Mutating a minibinder against an archaeal Gins51 protein

The target is the Gins51 C-terminal domain-containing protein from Hadesarchaea archaeon.

Target sequence: MKDLTVEELARLCEQEMTSAGLGKLPDGFAQDVCKLLENLRSEVERKGGLERKLAERQLTEATRLVRRLCSLRAVKILVFLMSGKVAENLLESEKSFLSQVEALLNKAVEEMVSEERIAIRIPSVCARRLVVFRIAVQQKIVGVDGRMYGPFTPGEVANLPEENAEILVKHGFAEEIHTR

Starting binder: SKRLIRFFSRIFRRLKRKANEDDPEVREIISELRELLKRGEDEDDDDVLHLISLRVGVLLYMLFEKIEESQ

All structures and binding effects here are computed estimates, which only experiments could confirm.

Problem. Our template, meaning the best design so far, is initially the starting binder. Does its V58->F mutant bind the target less well?

Solution. Yes, far less well, by prediction. V58, on binder helix 3, rests against target M17, L72 and K76. With phenylalanine there, no reliable bound arrangement emerges. The likely reading is that a space suited to valine cannot take an aromatic ring. We keep V58.

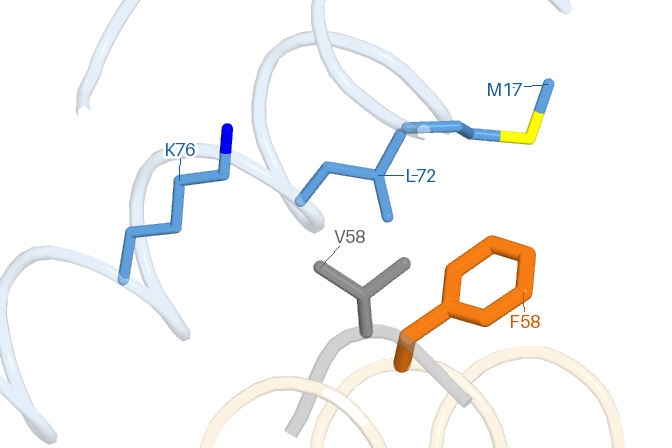
Binder V58->F beside target M17, L72 and K76, with the old side chain gray, the new one orange and target residues blue. These views use one predicted model apiece and draw its polar contacts as dashes; the text follows the consensus of the predictions, so the two can differ.

Problem. May I ask whether L4->V, on binder helix 1, is bad news for binding?

Solution. No, the prediction is good news. Leucine touches target V79 and M82, while the shorter valine keeps only M82. Binder R3 gains a hydrogen bond to the M82 backbone, although binder H50 loses touch with target S83, and binder V58 with target K76. Perhaps the smaller side chain lets helix 1 settle more comfortably. This mutant becomes the template.

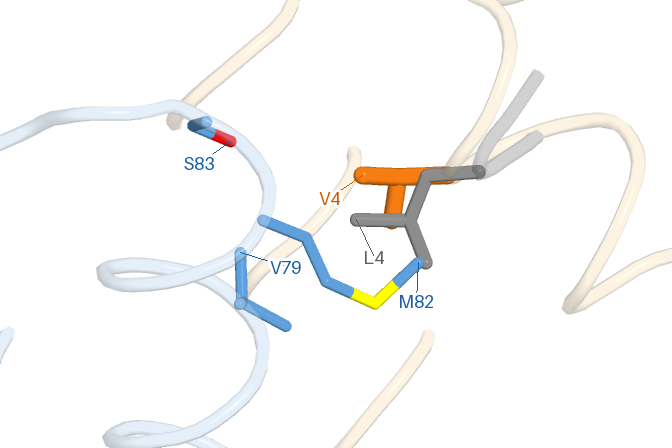
Binder L4->V with target V79, M82 and S83.

Problem. How would you describe the impact of S53->G, on binder helix 3?

Solution. Positive for predicted binding. Serine and glycine both merely graze target V79, but binder V4 now reaches that residue. Glycine usually costs a helix some stability, so we might infer that removing the side chain pays for itself through a closer fit. We carry G53 forward.

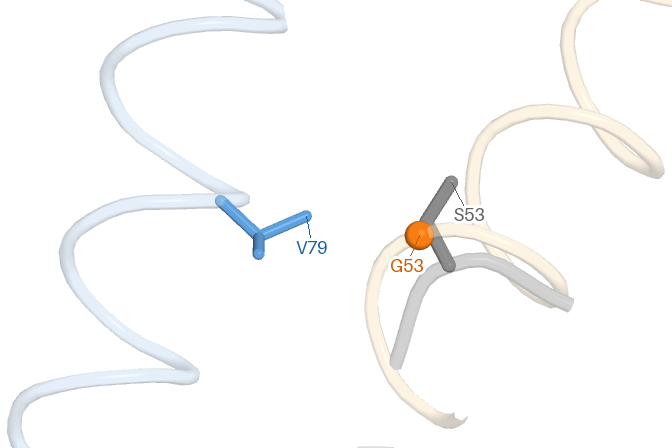
Binder S53->G with target V79.

Problem. Relative to the template, is a mutant combining R6->F, L54->I, M62->L and F64->W a tighter or a looser binder?

Solution. Tighter, as modelled. On binder helix 3, I54 keeps leucine's contacts with target K76, V79 and F80 and adds A20. Binder L62 sits against target M17, which methionine only brushed, and binder H50 regains contact with target S83. Binder positions 6 and 64 make no lasting contact before or after. The reshaped hydrophobic side chains plausibly fit better, but we cannot credit any single mutation. All four enter the template.

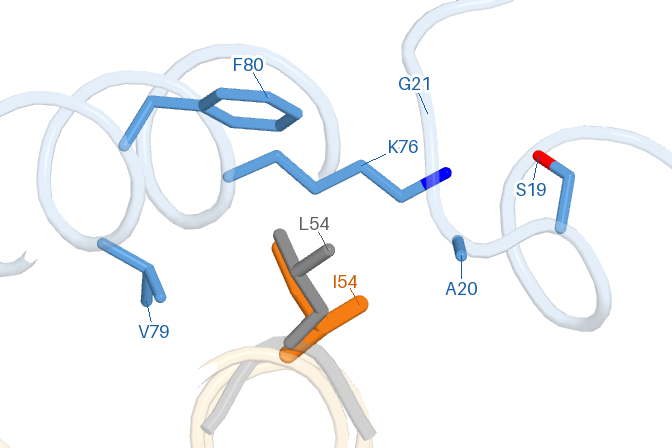
Binder L54->I with target S19, A20, G21, K76, V79 and F80.

Problem. What does G53->P do to the binder's affinity for the target?

Solution. It sharply lowers the predicted affinity. Proline, like glycine, hardly meets target V79, and the losses appear elsewhere: binder R3's hydrogen bond to target M82, binder D47's salt bridge to target K85, and binder H50's contact with V79. Proline lacks the backbone hydrogen that a helix needs, so it probably distorts helix 3. G53 stays.

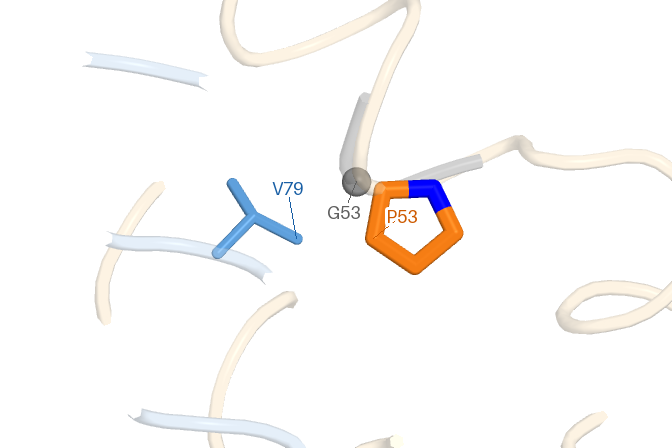
Binder G53->P with target V79.

Problem. Is G53->I expected to increase the binder's affinity?

Solution. No, a large decrease is expected. Isoleucine makes real contact with target V79, which glycine only skims. Yet binder R3 and F7 lose their hold on target M82, and binder H50 loses V79. The added bulk seems to act as a wedge, making a local contact at the expense of those around it. We keep glycine.

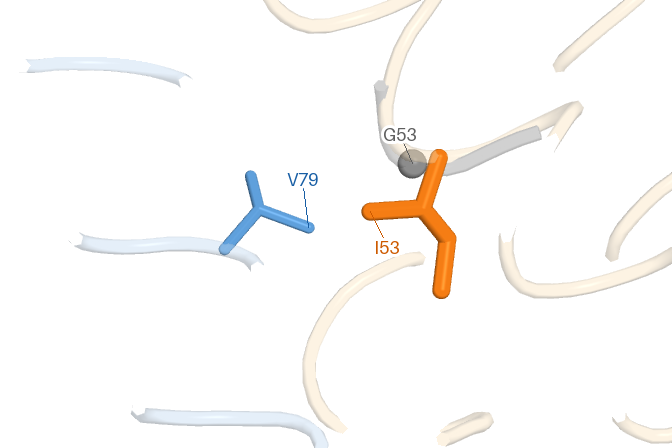
Binder G53->I with target V79.

Problem. Does the R3->K mutant bind the target less well than the template?

Solution. No, about as well, by prediction. On binder helix 1, arginine donates a hydrogen bond to the backbone of target M82, whereas lysine scarcely reaches that residue. The bond therefore looks dispensable, at least when the positive charge is preserved. With nothing gained, the template retains R3.

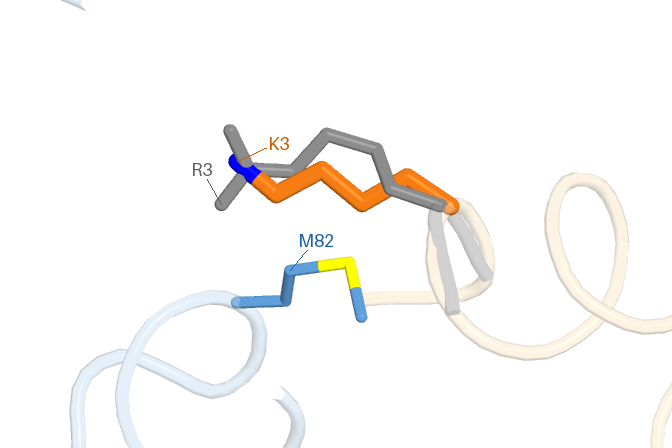
Binder R3->K with target M82.

Problem. May I ask whether combining R3->F, F7->M, G53->S and I54->L is bad news for binding?

Solution. Yes, very bad news for predicted binding. Binder F3 lies against target M82 without arginine's hydrogen bond, and binder M7 loses the contact that F7 makes there. Binder S53 still only grazes target V79, binder L54 gives up target A20, and binder H50 lets go of target S83. Restoring serine undoes an earlier gain and may contribute, but the blame cannot be apportioned. The template stands.

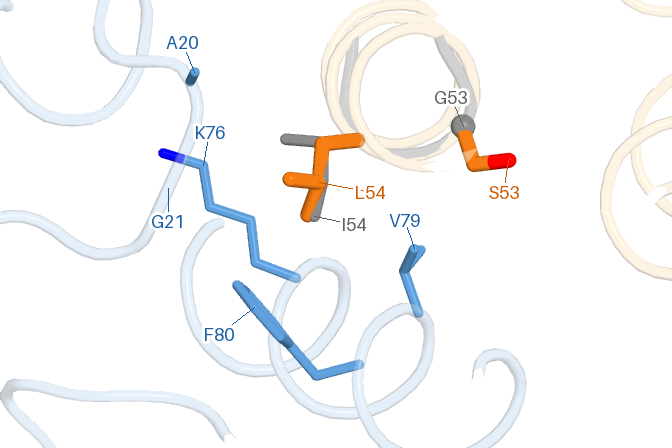
Binder I54->L and G53->S with target A20, G21, K76, V79 and F80, the old binder laid onto the new pose.

Problem. How would you describe the impact of H50->M, on binder helix 3?

Solution. Negative, according to the prediction. Histidine lies against target V79, F80, S83 and K85 and hydrogen bonds to S83. Methionine loses that bond and the V79 contact while keeping the rest. A flexible chain may fill this site less well than a flat ring, though this mutant cannot tell us which loss matters. H50 remains.

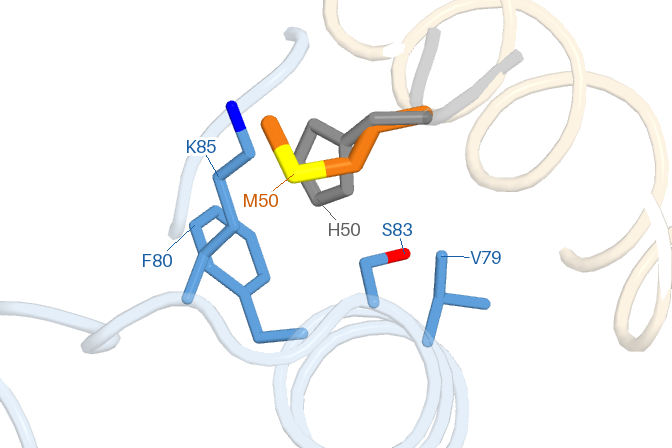
Binder H50->M with target V79, F80, S83 and K85.

Problem. Relative to the template, is the E65->Q mutant a tighter or a looser binder?

Solution. Much looser, as computed. E65, near the end of binder helix 3, forms a salt bridge with target R68. Glutamine has nearly the same size but no charge, and it finds no stable partner on the target. Because shape changes so little, the negative charge is very likely what counts. We keep E65.

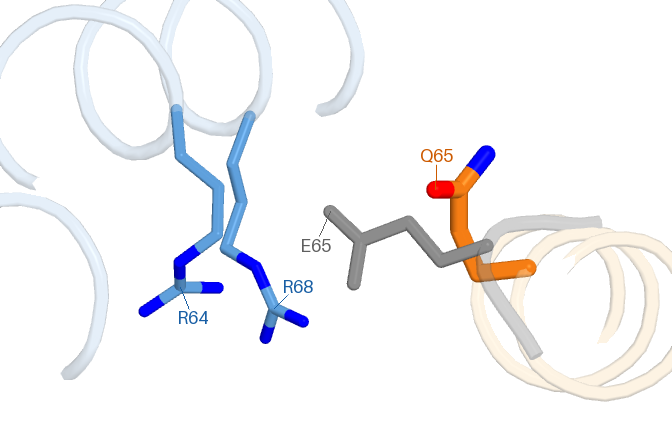
Binder E65->Q with target R64 and R68.

Problem. What do H50->L, I54->V, V58->I and Y61->F, all on binder helix 3, together do to affinity?

Solution. They lower the predicted affinity. Binder L50 keeps target F80 and K85 but loses V79 and S83, and the shorter binder V54 no longer reaches target F80. Binder I58 still meets target M17 and L72, and binder F61 retains tyrosine's contacts with target R68, S71 and L72. Thinner packing at positions 50 and 54 is a reasonable suspect, though neither is isolated here. None is adopted.

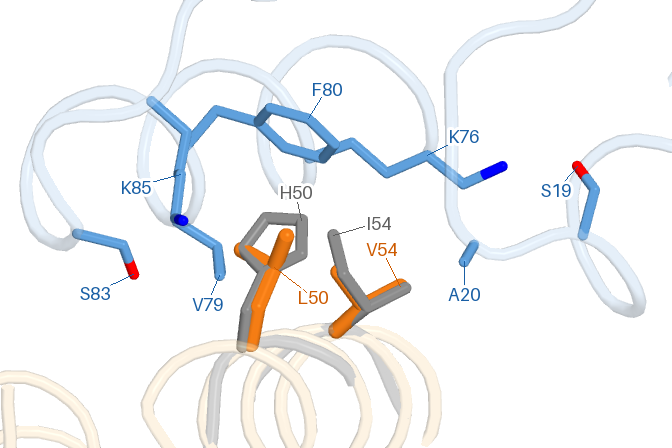
Binder I54->V and H50->L with target S19, A20, K76, V79, F80, S83 and K85, the old binder laid onto the new pose.

Problem. Is the combination of V4->L, I54->L, V56->A and L62->M expected to increase affinity?

Solution. No, a decrease is expected. Binder L4 still touches target V79 and M82, binder M62 still touches target M17, and binder position 56 stays out of steady contact. However, binder L54 loses target A20, and binder R3 and F7 disengage from M82. Three of these mutations restore starting residues, so the result agrees with the earlier gains without singling out a cause. The template is unchanged.

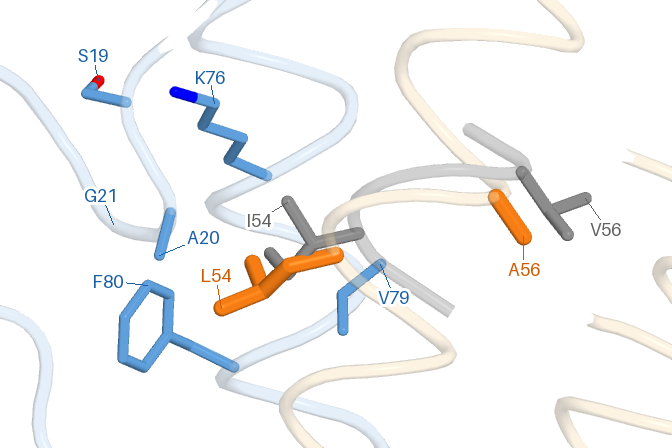
Binder I54->L and V56->A with target S19, A20, G21, K76, V79 and F80.

Problem. Does the D47->Y mutant bind the target less well than the template?

Solution. Yes, it is predicted to bind less well. D47, early in binder helix 3, pairs its negative charge with K85 on a target loop. Neutral tyrosine cannot form that salt bridge and makes no lasting contact in its place, while binder H50 also loses its packing against target S83. Charge pairing appears more useful here than size. We retain D47.

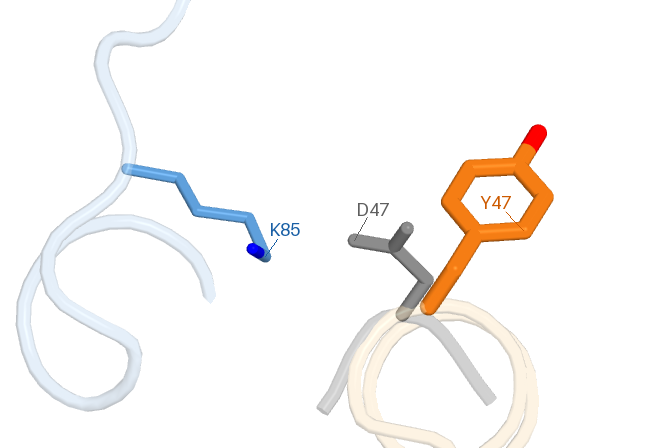
Binder D47->Y with target K85.

Problem. May I ask whether V4->T, V58->F, Y61->A and E65->K together are bad news for binding?

Solution. Yes, the prediction is very bad news. In the template, these binder positions engage target V79 and M82 at one end of the site and M17, R68, S71 and L72 at the other. The mutant yields no trustworthy complex, so we have no new contacts to read. V58->F is already damaging alone in the starting binder, and lysine at position 65 could repel target R68. Threonine adds polarity and alanine removes a ring, at unknown cost. We discard all four.

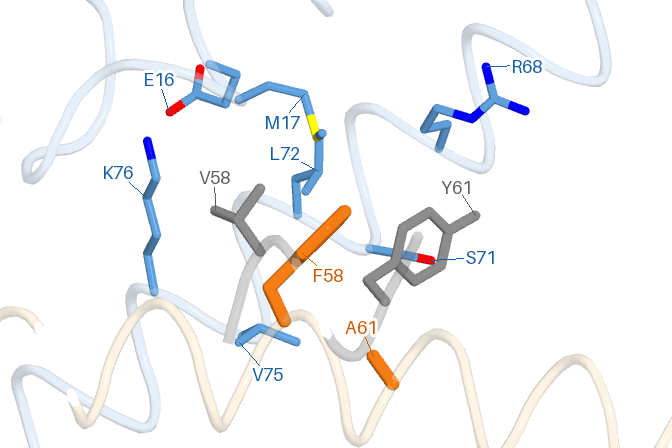
Binder V58->F and Y61->A with target E16, M17, R68, S71, L72, V75 and K76.

Problem. How would you describe the joint impact of V4->I, G53->K, V58->I and Y61->L?

Solution. Strongly negative for modelled binding. Binder I4 and I58 keep the valines' partners, while binder L61 loses target R68. Binder K53 gains packing against target V79 and a hydrogen bond to target S83, but binder R3 and F7 release target M82, and binder D47 parts from target K85. The resemblance to G53->I suggests crowding at position 53, though the other mutations may share responsibility. The template stays.

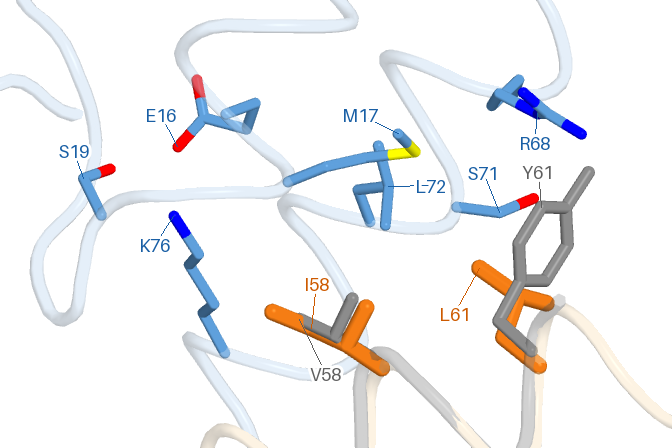
Binder V58->I and Y61->L with target E16, M17, S19, R68, S71, L72 and K76.

Problem. Relative to the template, is the H50->F mutant a tighter or a looser binder?

Solution. Neither, as predicted affinity is about the same. Phenylalanine gives up histidine's packing and hydrogen bond with target S83 but keeps target V79, F80 and K85. Recall that methionine and leucine here both lose V79. A ring that reaches V79 may therefore matter more than the hydrogen bond. We stay with H50.

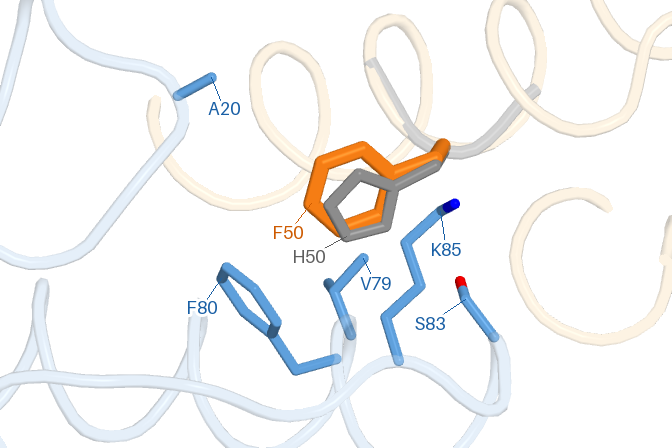
Binder H50->F with target A20, V79, F80, S83 and K85.

The best design overall is the template carrying L4->V, R6->F, S53->G, L54->I, M62->L and F64->W. It is predicted to bind far better than the starting binder, and its interface is modelled with confidence.

Final binder: SKRVIFFFSRIFRRLKRKANEDDPEVREIISELRELLKRGEDEDDDDVLHLIGIRVGVLLYLLWEKIEESQ

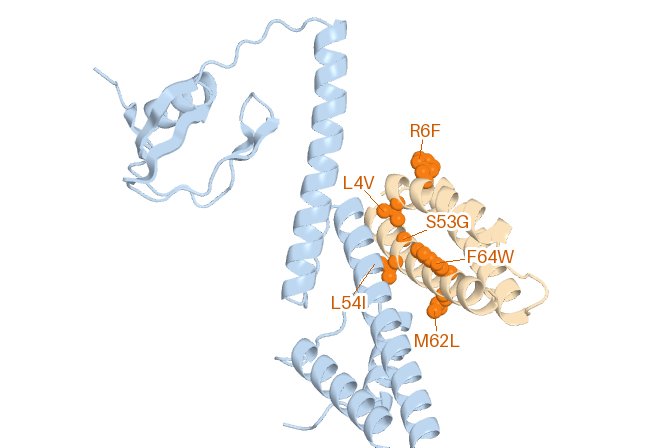
The whole final complex, with the target pale blue, the binder pale orange and side chains that differ from the start as orange spheres.

So what does this target want from a binder? The predictions favor a helix with a largely hydrophobic face and an acidic residue toward each end: binder D47 for target K85 and, especially, binder E65 for target R68. Between them, they favor histidine or phenylalanine at binder position 50, against target V79 and F80, and a compact valine at position 58, against target M17 and L72. The best design also places binder I54 against target A20, K76, V79 and F80, binder Y61 along target R68, and binder L62 on target M17, though these positions are varied only in combinations. Binder R55 hydrogen bonds to the target M17 backbone, but its importance is untested.

The predictions also favor leaving room near target V79 and M82, with glycine at binder position 53 and valine at position 4. Binder F7 and F8 help cover that patch, and either arginine or lysine serves at position 3. They argue against proline or bulk at position 53, phenylalanine at 58, methionine at 50, and removing the negative charge at 47 or 65.